The binder covers a patch of a bacterial MmcQ/YjbR family DNA-binding protein made of short strands and neighbouring loops, where aromatic and methionine side chains lie among charged ones. It is a 64-residue minibinder that meets this surface with two helices. All structures and effects on binding here come from a computer model, and none is measured.

Target sequence: MSLLTLEEIKATCLAKAGSSAGYPFGEGTLVFKVLDRMFALISEDENPLRLNLKCDPEDAQALRAQYPAIIPGYHMNKRHWNSLLLDGSLPEKLVHELIDHSYQLVVAKMSQAQQRKLRAVDRGS

Starting binder: QISPEEYFRRRMERSRRELERGLEDVRENGSLTPETRRALEARYERRLRQIRQGKALMEKWASE

Predicted structure:
Amino acid sequence: MSLLTLEEIKATCLAKAGSSAGYPFGEGTLVFKVLDRMFALISEDENPLRLNLKCDPEDAQALRAQYPAIIPGYHMNKRHWNSLLLDGSLPEKLVHELIDHSYQLVVAKMSQAQQRKLRAVDRGS
Amino acid sequence: QISPEEYFRRRMERSRRELERGLEDVRENGSLTPETRRALEARYERRLRQIRQGKALMEKWASE
């Protein structure tokens, strides 16, 4: 049994400053974005749930070597994206850290103006 | 094995067709109250807007 539910993952992602969710690629794939960039996708209709996250390429390779439930991103850029199979084998703390890592990687590539917008939104939360 | 762009493009097209059919069905359903019809139409139209935004999102993602 998975330690993390779909609703818990959604709440974690949506707590990130400036985040939003929707189905821009159609039913069954929930996409989380910050401003105009994706940082997480969930295949909601799969069992176990599949959570796709951006990851630094070297970290991604190391995670795949350590955790069978972490695999190269399916239908994603395999160098920069992992798929996490939420089958209960991954520590809950690790999943939360990887969500944050993905969000931070996306924000770090944004312009200083965009980052200032996110700080302003965070203050209003 | 298909590319990430082709995979999502196919999903978007399928979703668009289904949403357009659903919107047409709602508009032609004489059994709906005006309030219910308006609410359902708004839901379909919101989802179609998301599909339109998905193209730009995918293009930005692909350029990264």

## Mutant 1

The first mutant combines R11E, R47Q, Q50Y and W61F. On helix 1, R11 hydrogen-bonds to target T29 and the E27 backbone. On helix 2, R47 pairs with target E27, Q50 bonds to the Y23 backbone, and W61 rests against M38, M76 and W81.

It ranks far below the start, with no reliable placement on the target. Removing both arginines near an acidic residue could be costly, as could shrinking the tryptophan.

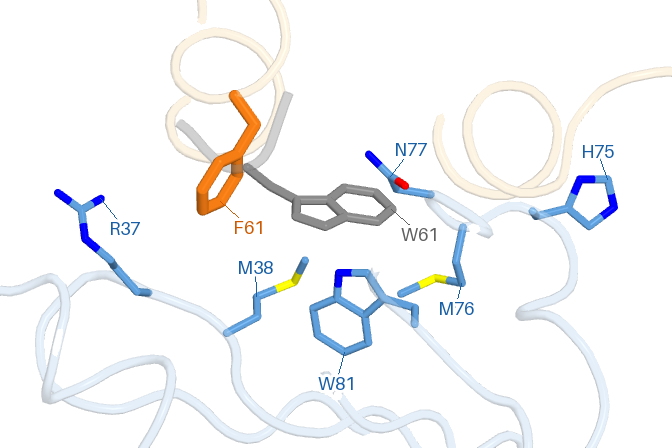
W61F overlaid on the starting pose near target M38, M76 and W81, with the old side chain gray, the new one orange and target residues blue. Dashes in these pictures mark polar contacts in a single prediction; only those that persist from model to model count as bonds in the text.

## Mutant 2

Y7F removes the hydroxyl from a ring touching target H75. K60P replaces a helix 2 lysine that forms a salt bridge with target D36 but also sits near positive R37.

The modelled interface deteriorates sharply, leaving no trustworthy pose. Proline is the likelier cause, since it cannot donate the backbone hydrogen bond a helix needs.

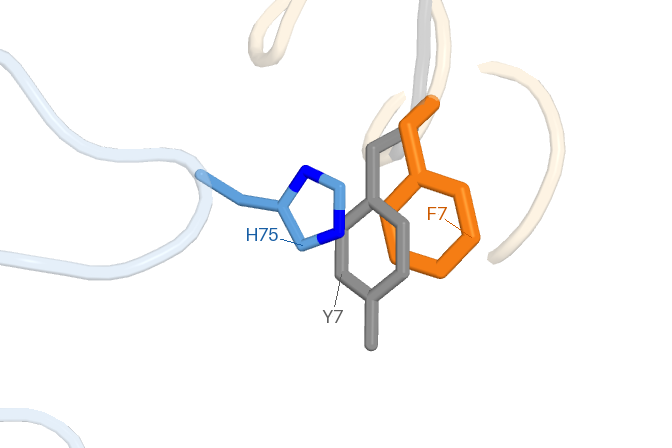
Y7F overlaid on the starting pose beside target H75.

## Mutant 3

R47D reverses the charge facing target E27, while L57H changes a leucine nestled among target P24, F25, K33, R37 and M38.

This pair ranks much lower, and the model cannot settle on a pose. Aspartate may repel E27, and histidine may be too polar for the leucine's site.

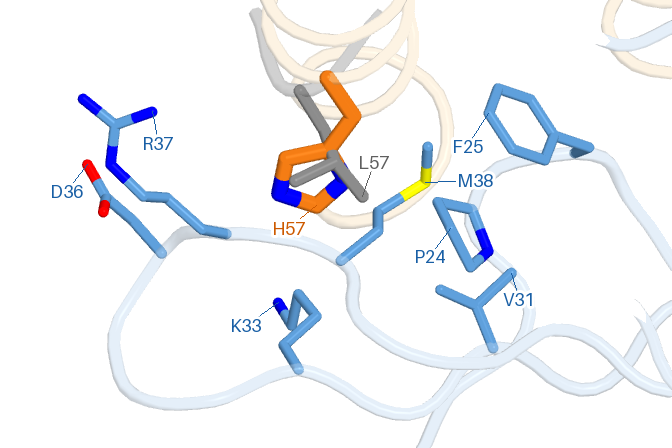
L57H among target P24, F25, K33, R37 and M38.

## Mutant 4

Binder F8 lies against target F25, H75 and M76, and Q50 bonds to the target's Y23 backbone. The mutations are F8V and Q50R.

The ranking drops steeply and the docking becomes uncertain. Valine probably leaves a gap where the ring sat, although the long arginine could contribute too.

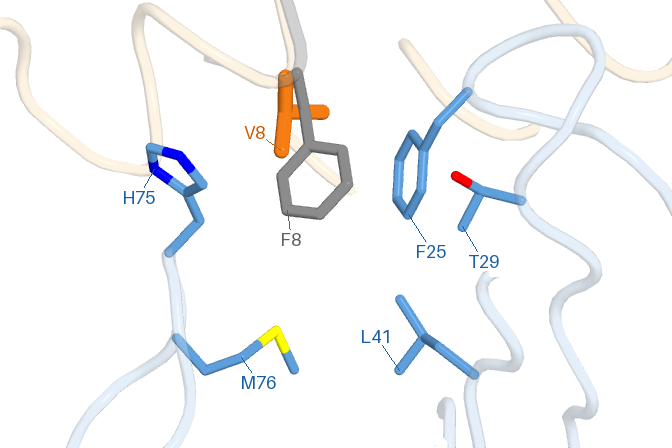
F8V overlaid on the starting pose near target F25, H75 and M76.

## Mutant 5

F8W enlarges that same ring between target F25, H75 and M76. S15A trims a helix 1 serine that only grazes target G26 and E27.

The modelled interface improves, so this becomes the current lead, carrying both mutations. W8 keeps the old partners, reaches target T29 and L41, and hydrogen-bonds to the H75 backbone. A15 remains peripheral, while binder I51 now touches target F25. Tryptophan's broader ring and NH donor offer a plausible explanation, though alanine may also help by stabilising the helix.

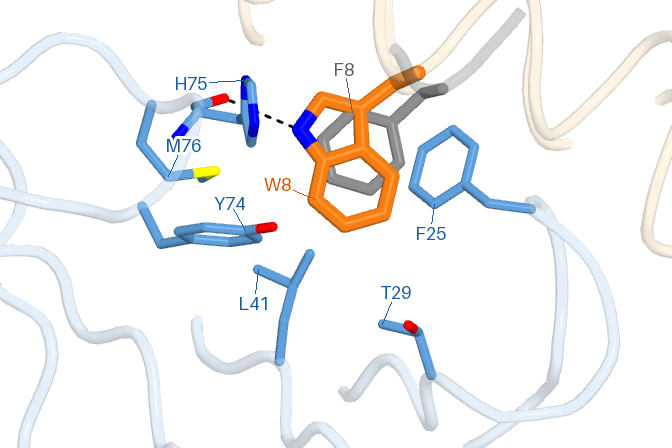
F8W with target F25, T29, L41, H75 and M76.

## Mutant 6

Next come P4A, R11Q, M12W and L57F. In the current lead, P4 touches target H75 and M76, R11 bonds to T29, M12 brushes P24 and F25, and L57 sits by K33, R37 and M38.

The mutant ranks far lower and has no dependable pose. The two new rings may crowd the interface, but their effect cannot be separated from the other changes.

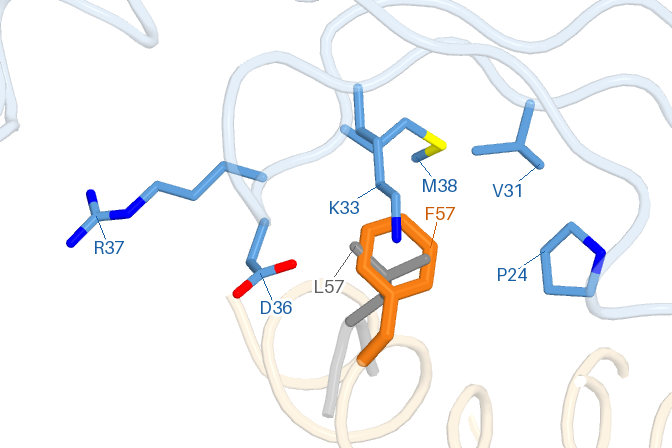
L57F near target P24, K33, R37 and M38.

## Mutant 7

Y7D, I51T and M58Q put polar groups where the binder touches target H75, P24 and F25. E64R reverses the terminal glutamate, which pairs with target R37 and K54.

A large deterioration follows, with the binder's position unresolved. Lost hydrophobic cover on F25 and charge repulsion at the tail are both reasonable suspects.

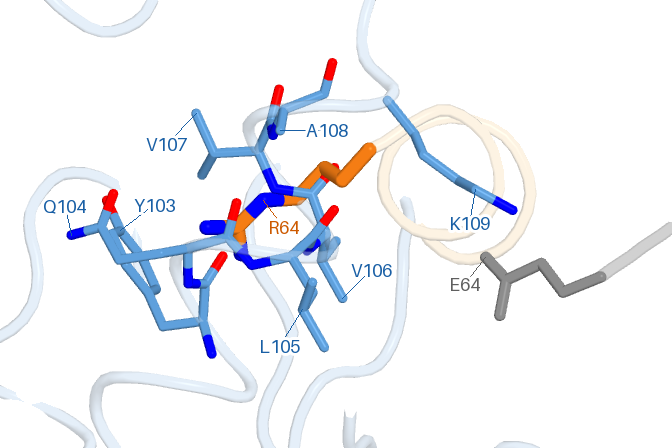
E64R overlaid on the current lead's pose, with target Y103 through K109.

## Mutant 8

This one carries Y7I, Q50M, K60H and E64H. Y7 contacts target H75, Q50 bonds to the Y23 backbone, K60 pairs with D36, and E64 pairs with R37 and K54.

It falls well below the current lead, without a convincing pose. Methionine cannot reproduce the side-chain hydrogen bond, and the mostly neutral histidines give up salt bridges, so several losses may add up.

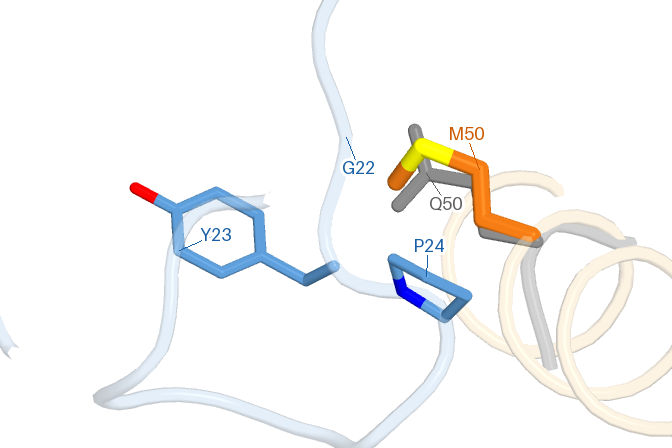
Q50M overlaid on the current lead's pose beside target G22, Y23 and P24.

## Mutant 9

W8L replaces the ring between target F25 and H75, and R47Q neutralises the partner of target E27. I51L alters a contact with target P24 and F25, while L57R brings a positive charge beside target K33 and R37.

The modelled interface deteriorates badly, and no clear pose emerges. Leucine lacks tryptophan's breadth and hydrogen bond, and R57 would probably meet repulsion.

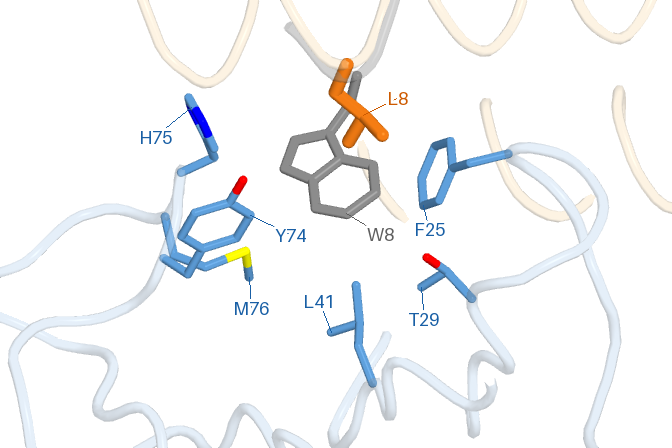
W8L overlaid on the current lead's pose near target F25, H75 and M76.

## Mutant 10

R11L and R47V make the partners of target T29 and E27 nonpolar. L57E puts an acid against target M38 and D36, and E64D shortens the acid facing target R37 and K54.

The combination ranks much lower and cannot be placed with confidence. Losing the arginines' polar contacts while partly burying a charge could account for that.

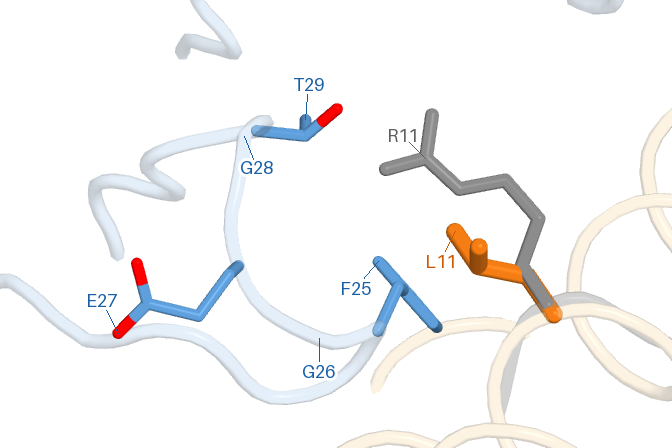
R11L overlaid on the current lead's pose beside target F25 through T29.

## Mutant 11

R47Y and Q50G both change helix 2 where it meets target Y23. R47 also pairs with target E27, and Q50 touches G22 and bonds to the Y23 backbone.

The ranking falls a long way, and the pose is doubtful. Tyrosine cannot form the salt bridge, while glycine removes the bonding side chain and may loosen the helix.

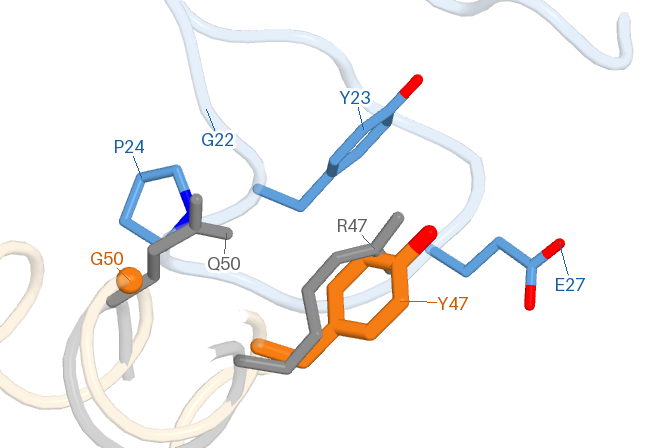
Q50G and R47Y with target G22, Y23, P24 and E27.

## Mutant 12

Two conservative mutations return together: Y7F, against target H75, and E64D, at the salt bridges with target R37 and K54.

The ranking is essentially unchanged, and neither is carried forward. F7 touches target Y74 as well as H75, while D64 keeps K54 but loses R37. Both seem tolerable, which shifts suspicion in mutants 2 and 10 toward their companion mutations.

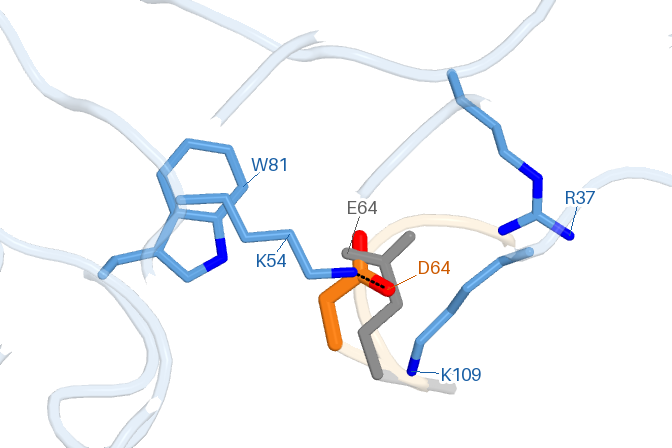
E64D near target R37, K54, W81 and K109.

## Mutant 13

Here the set is R11M, Q50L, M58F and E64Q. R11 and Q50 hydrogen-bond to target T29 and Y23 respectively, M58 leans on F25, and E64 pairs with R37 and K54.

The modelled interface deteriorates severely, giving no usable pose. Polar interactions are presumably lost at separate sites, and the rigid F58 may fit less easily than methionine.

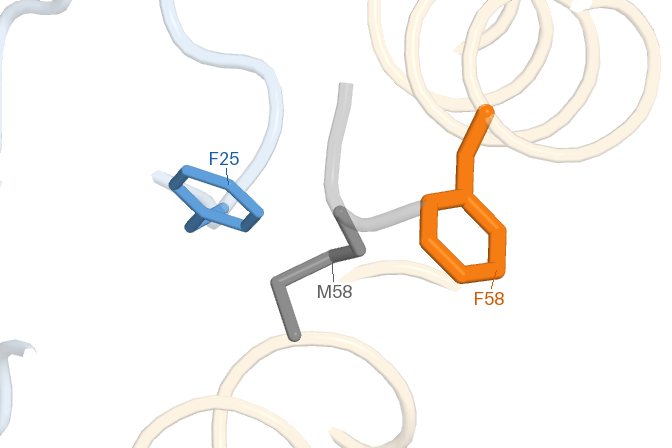
M58F overlaid on the current lead's pose beside target F25.

## Mutant 14

R47A cuts back the arginine on target Y23 and E27. L57T shortens the leucine that touches target P24, K33, D36, R37 and M38.

This mutant also ranks far lower, its placement uncertain. Smaller side chains probably leave helix 2 with too little grip, though either mutation could dominate.

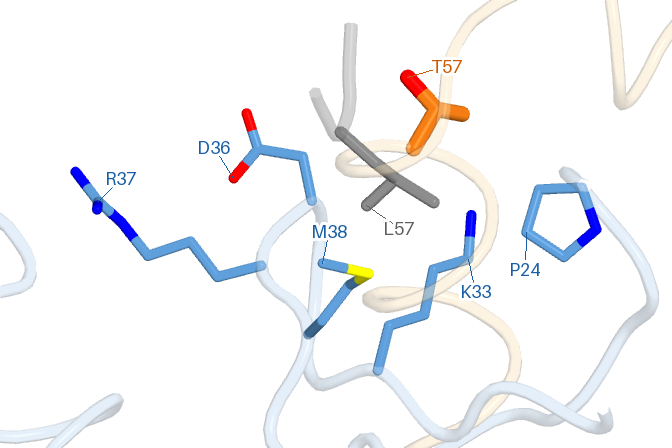
L57T overlaid on the current lead's pose near target K33, D36, R37 and M38.

## Mutant 15

P4L changes a contact with target H75 and M76, and M12V a faint one with P24 and F25. K60P and E64M replace the charged partners of target D36, R37 and K54.

The result is a steep fall in rank and no credible pose. As in mutant 2, proline may disrupt the end of helix 2.

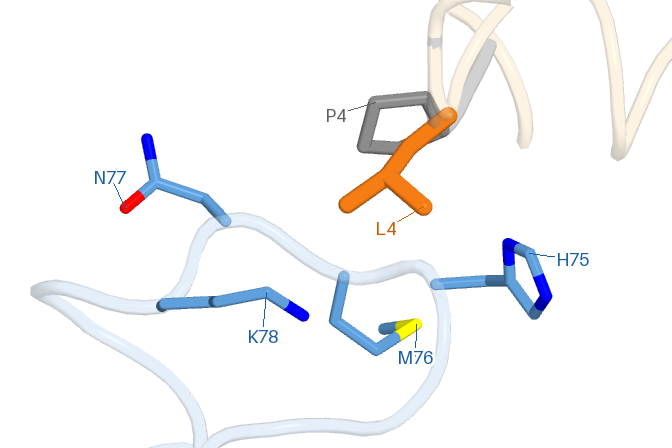
P4L overlaid on the current lead's pose beside target H75 through K78.

## Mutant 16

A62F adds a ring near the end of helix 2, where alanine makes no consistent contact with the target. E64D again shortens the partner of target R37 and K54.

The modelled interface improves greatly, and both mutations enter the current lead. F62 settles against target F25, M38 and M76. D64 retains K54 and gains a backbone hydrogen bond with target N77. Elsewhere, binder Y7 bonds to target Y74, and binder L57 loses target P24 and K33.

Because E64D brought no gain alongside Y7F, the likelier source is F62 covering hydrophobic surface that alanine could not reach, although it is never tested alone.

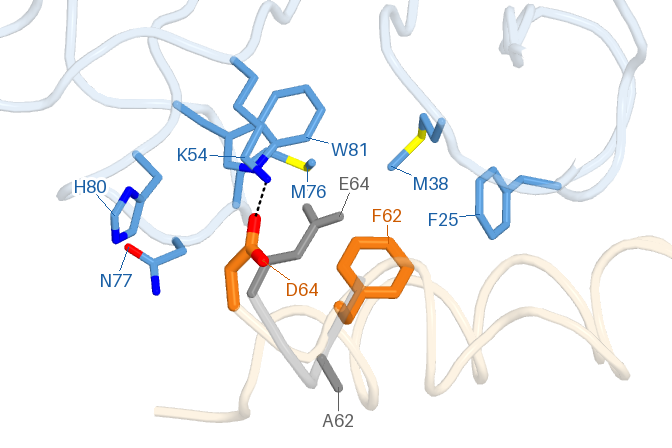
E64D and A62F with target F25, M38, K54, M76 and N77.

## Mutant 17

M12Y enlarges a residue now resting on target P24 and F25. Q50V replaces the glutamine that touches target G22 and bonds to the Y23 backbone.

The pair ranks far below the current lead. Y12 only skims its partners, and V50 touches target Y23 and P24 without a hydrogen bond. Binder W8 also loses its packing against target H75, and Y7 its bond to target Y74. The tyrosine may be nudging helix 1 aside, with the missing bond at position 50 adding to the cost.

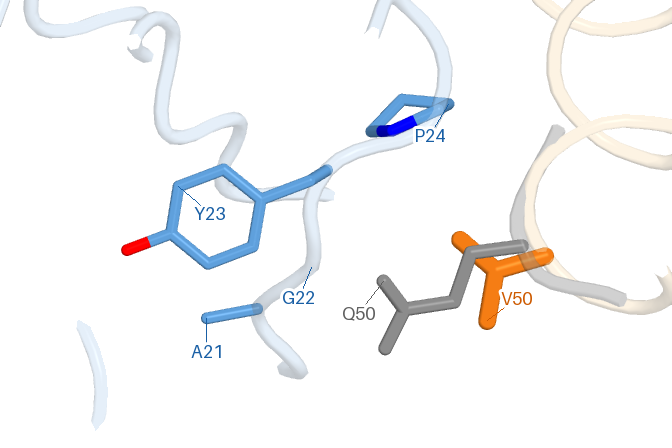
Q50V beside target A21, G22, Y23 and P24.

## Mutant 18

M12A shrinks the contact with target P24 and F25, and T33S changes a binder loop residue away from the interface. Q50D alters the partner of the target's Y23 backbone, and K60I replaces a lysine that now only packs against target R37.

This ranks higher, and all four are carried forward. A12 still touches F25, S33 stays clear, and I60 grazes R37. D50 keeps the backbone bond and lies against G22 and Y23. Binder D64 gains a hydrogen bond to target N77 but loses K54.

Aspartate may suit the backbone site, and dropping the lysine may ease repulsion from R37, but the contacts single out no cause.

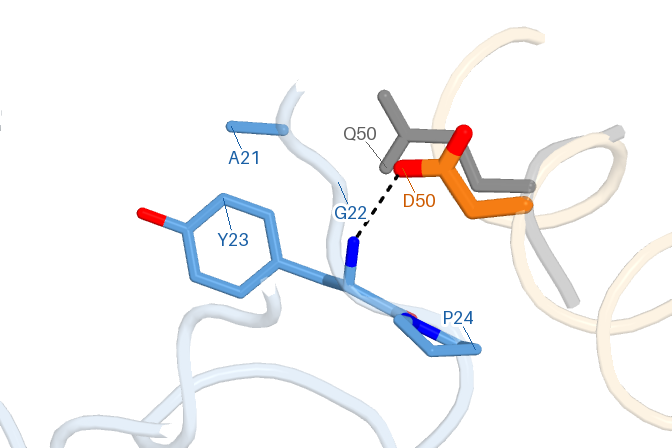
Q50D beside target A21, G22, Y23 and P24.

## Mutant 19

A12V adds bulk against target F25, while F62K swaps the ring on target F25, M38 and M76 for a charged chain.

The modelled interface deteriorates markedly and the binder shifts. V12 still touches F25, but K62 finds no lasting partner, and binder Y7 loses its bond to target Y74. This fits a need for hydrophobic bulk at position 62, though valine may share the blame.

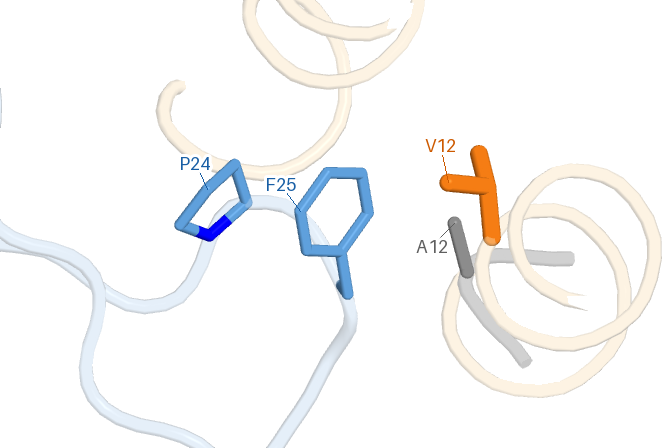
A12V next to target P24 and F25.

## What the predictions favor

The best design overall is mutant 18, which ranks far above the start and has a confidently predicted interface. It carries F8W, M12A, S15A, T33S, Q50D, K60I, A62F and E64D.

Final binder: QISPEEYWRRRAERARRELERGLEDVRENGSLSPETRRALEARYERRLRDIRQGKALMEIWFSD

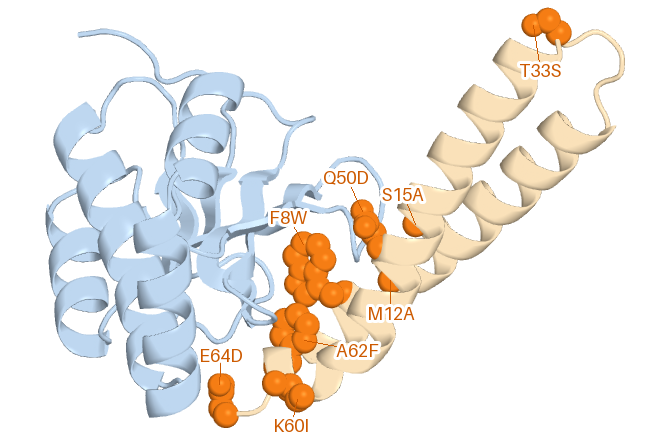
The final complex, with the target pale blue, the binder pale orange and side chains that differ from the start as orange spheres.

The predictions favor large aromatics around target F25, M38, H75 and M76. Binder W8 supplies packing and a backbone hydrogen bond, while W61 and F62 cover the patch from helix 2. Binder P4, Y7, L57 and M58 line the edges, and alanine is enough at position 12.

Around that core, they favor binder R11 bonding to target T29, R47 pairing with target E27, and aspartate or glutamine at position 50 for the target's Y23 backbone. A terminal acid suits target K54 or N77, while position 60 needs no charge.

The changes to avoid are shrinking the aromatics, putting charges at 57 or 62, removing the interface arginines, and placing proline at 60. Since every mutant combines several mutations, these preferences remain inferences about predicted binding.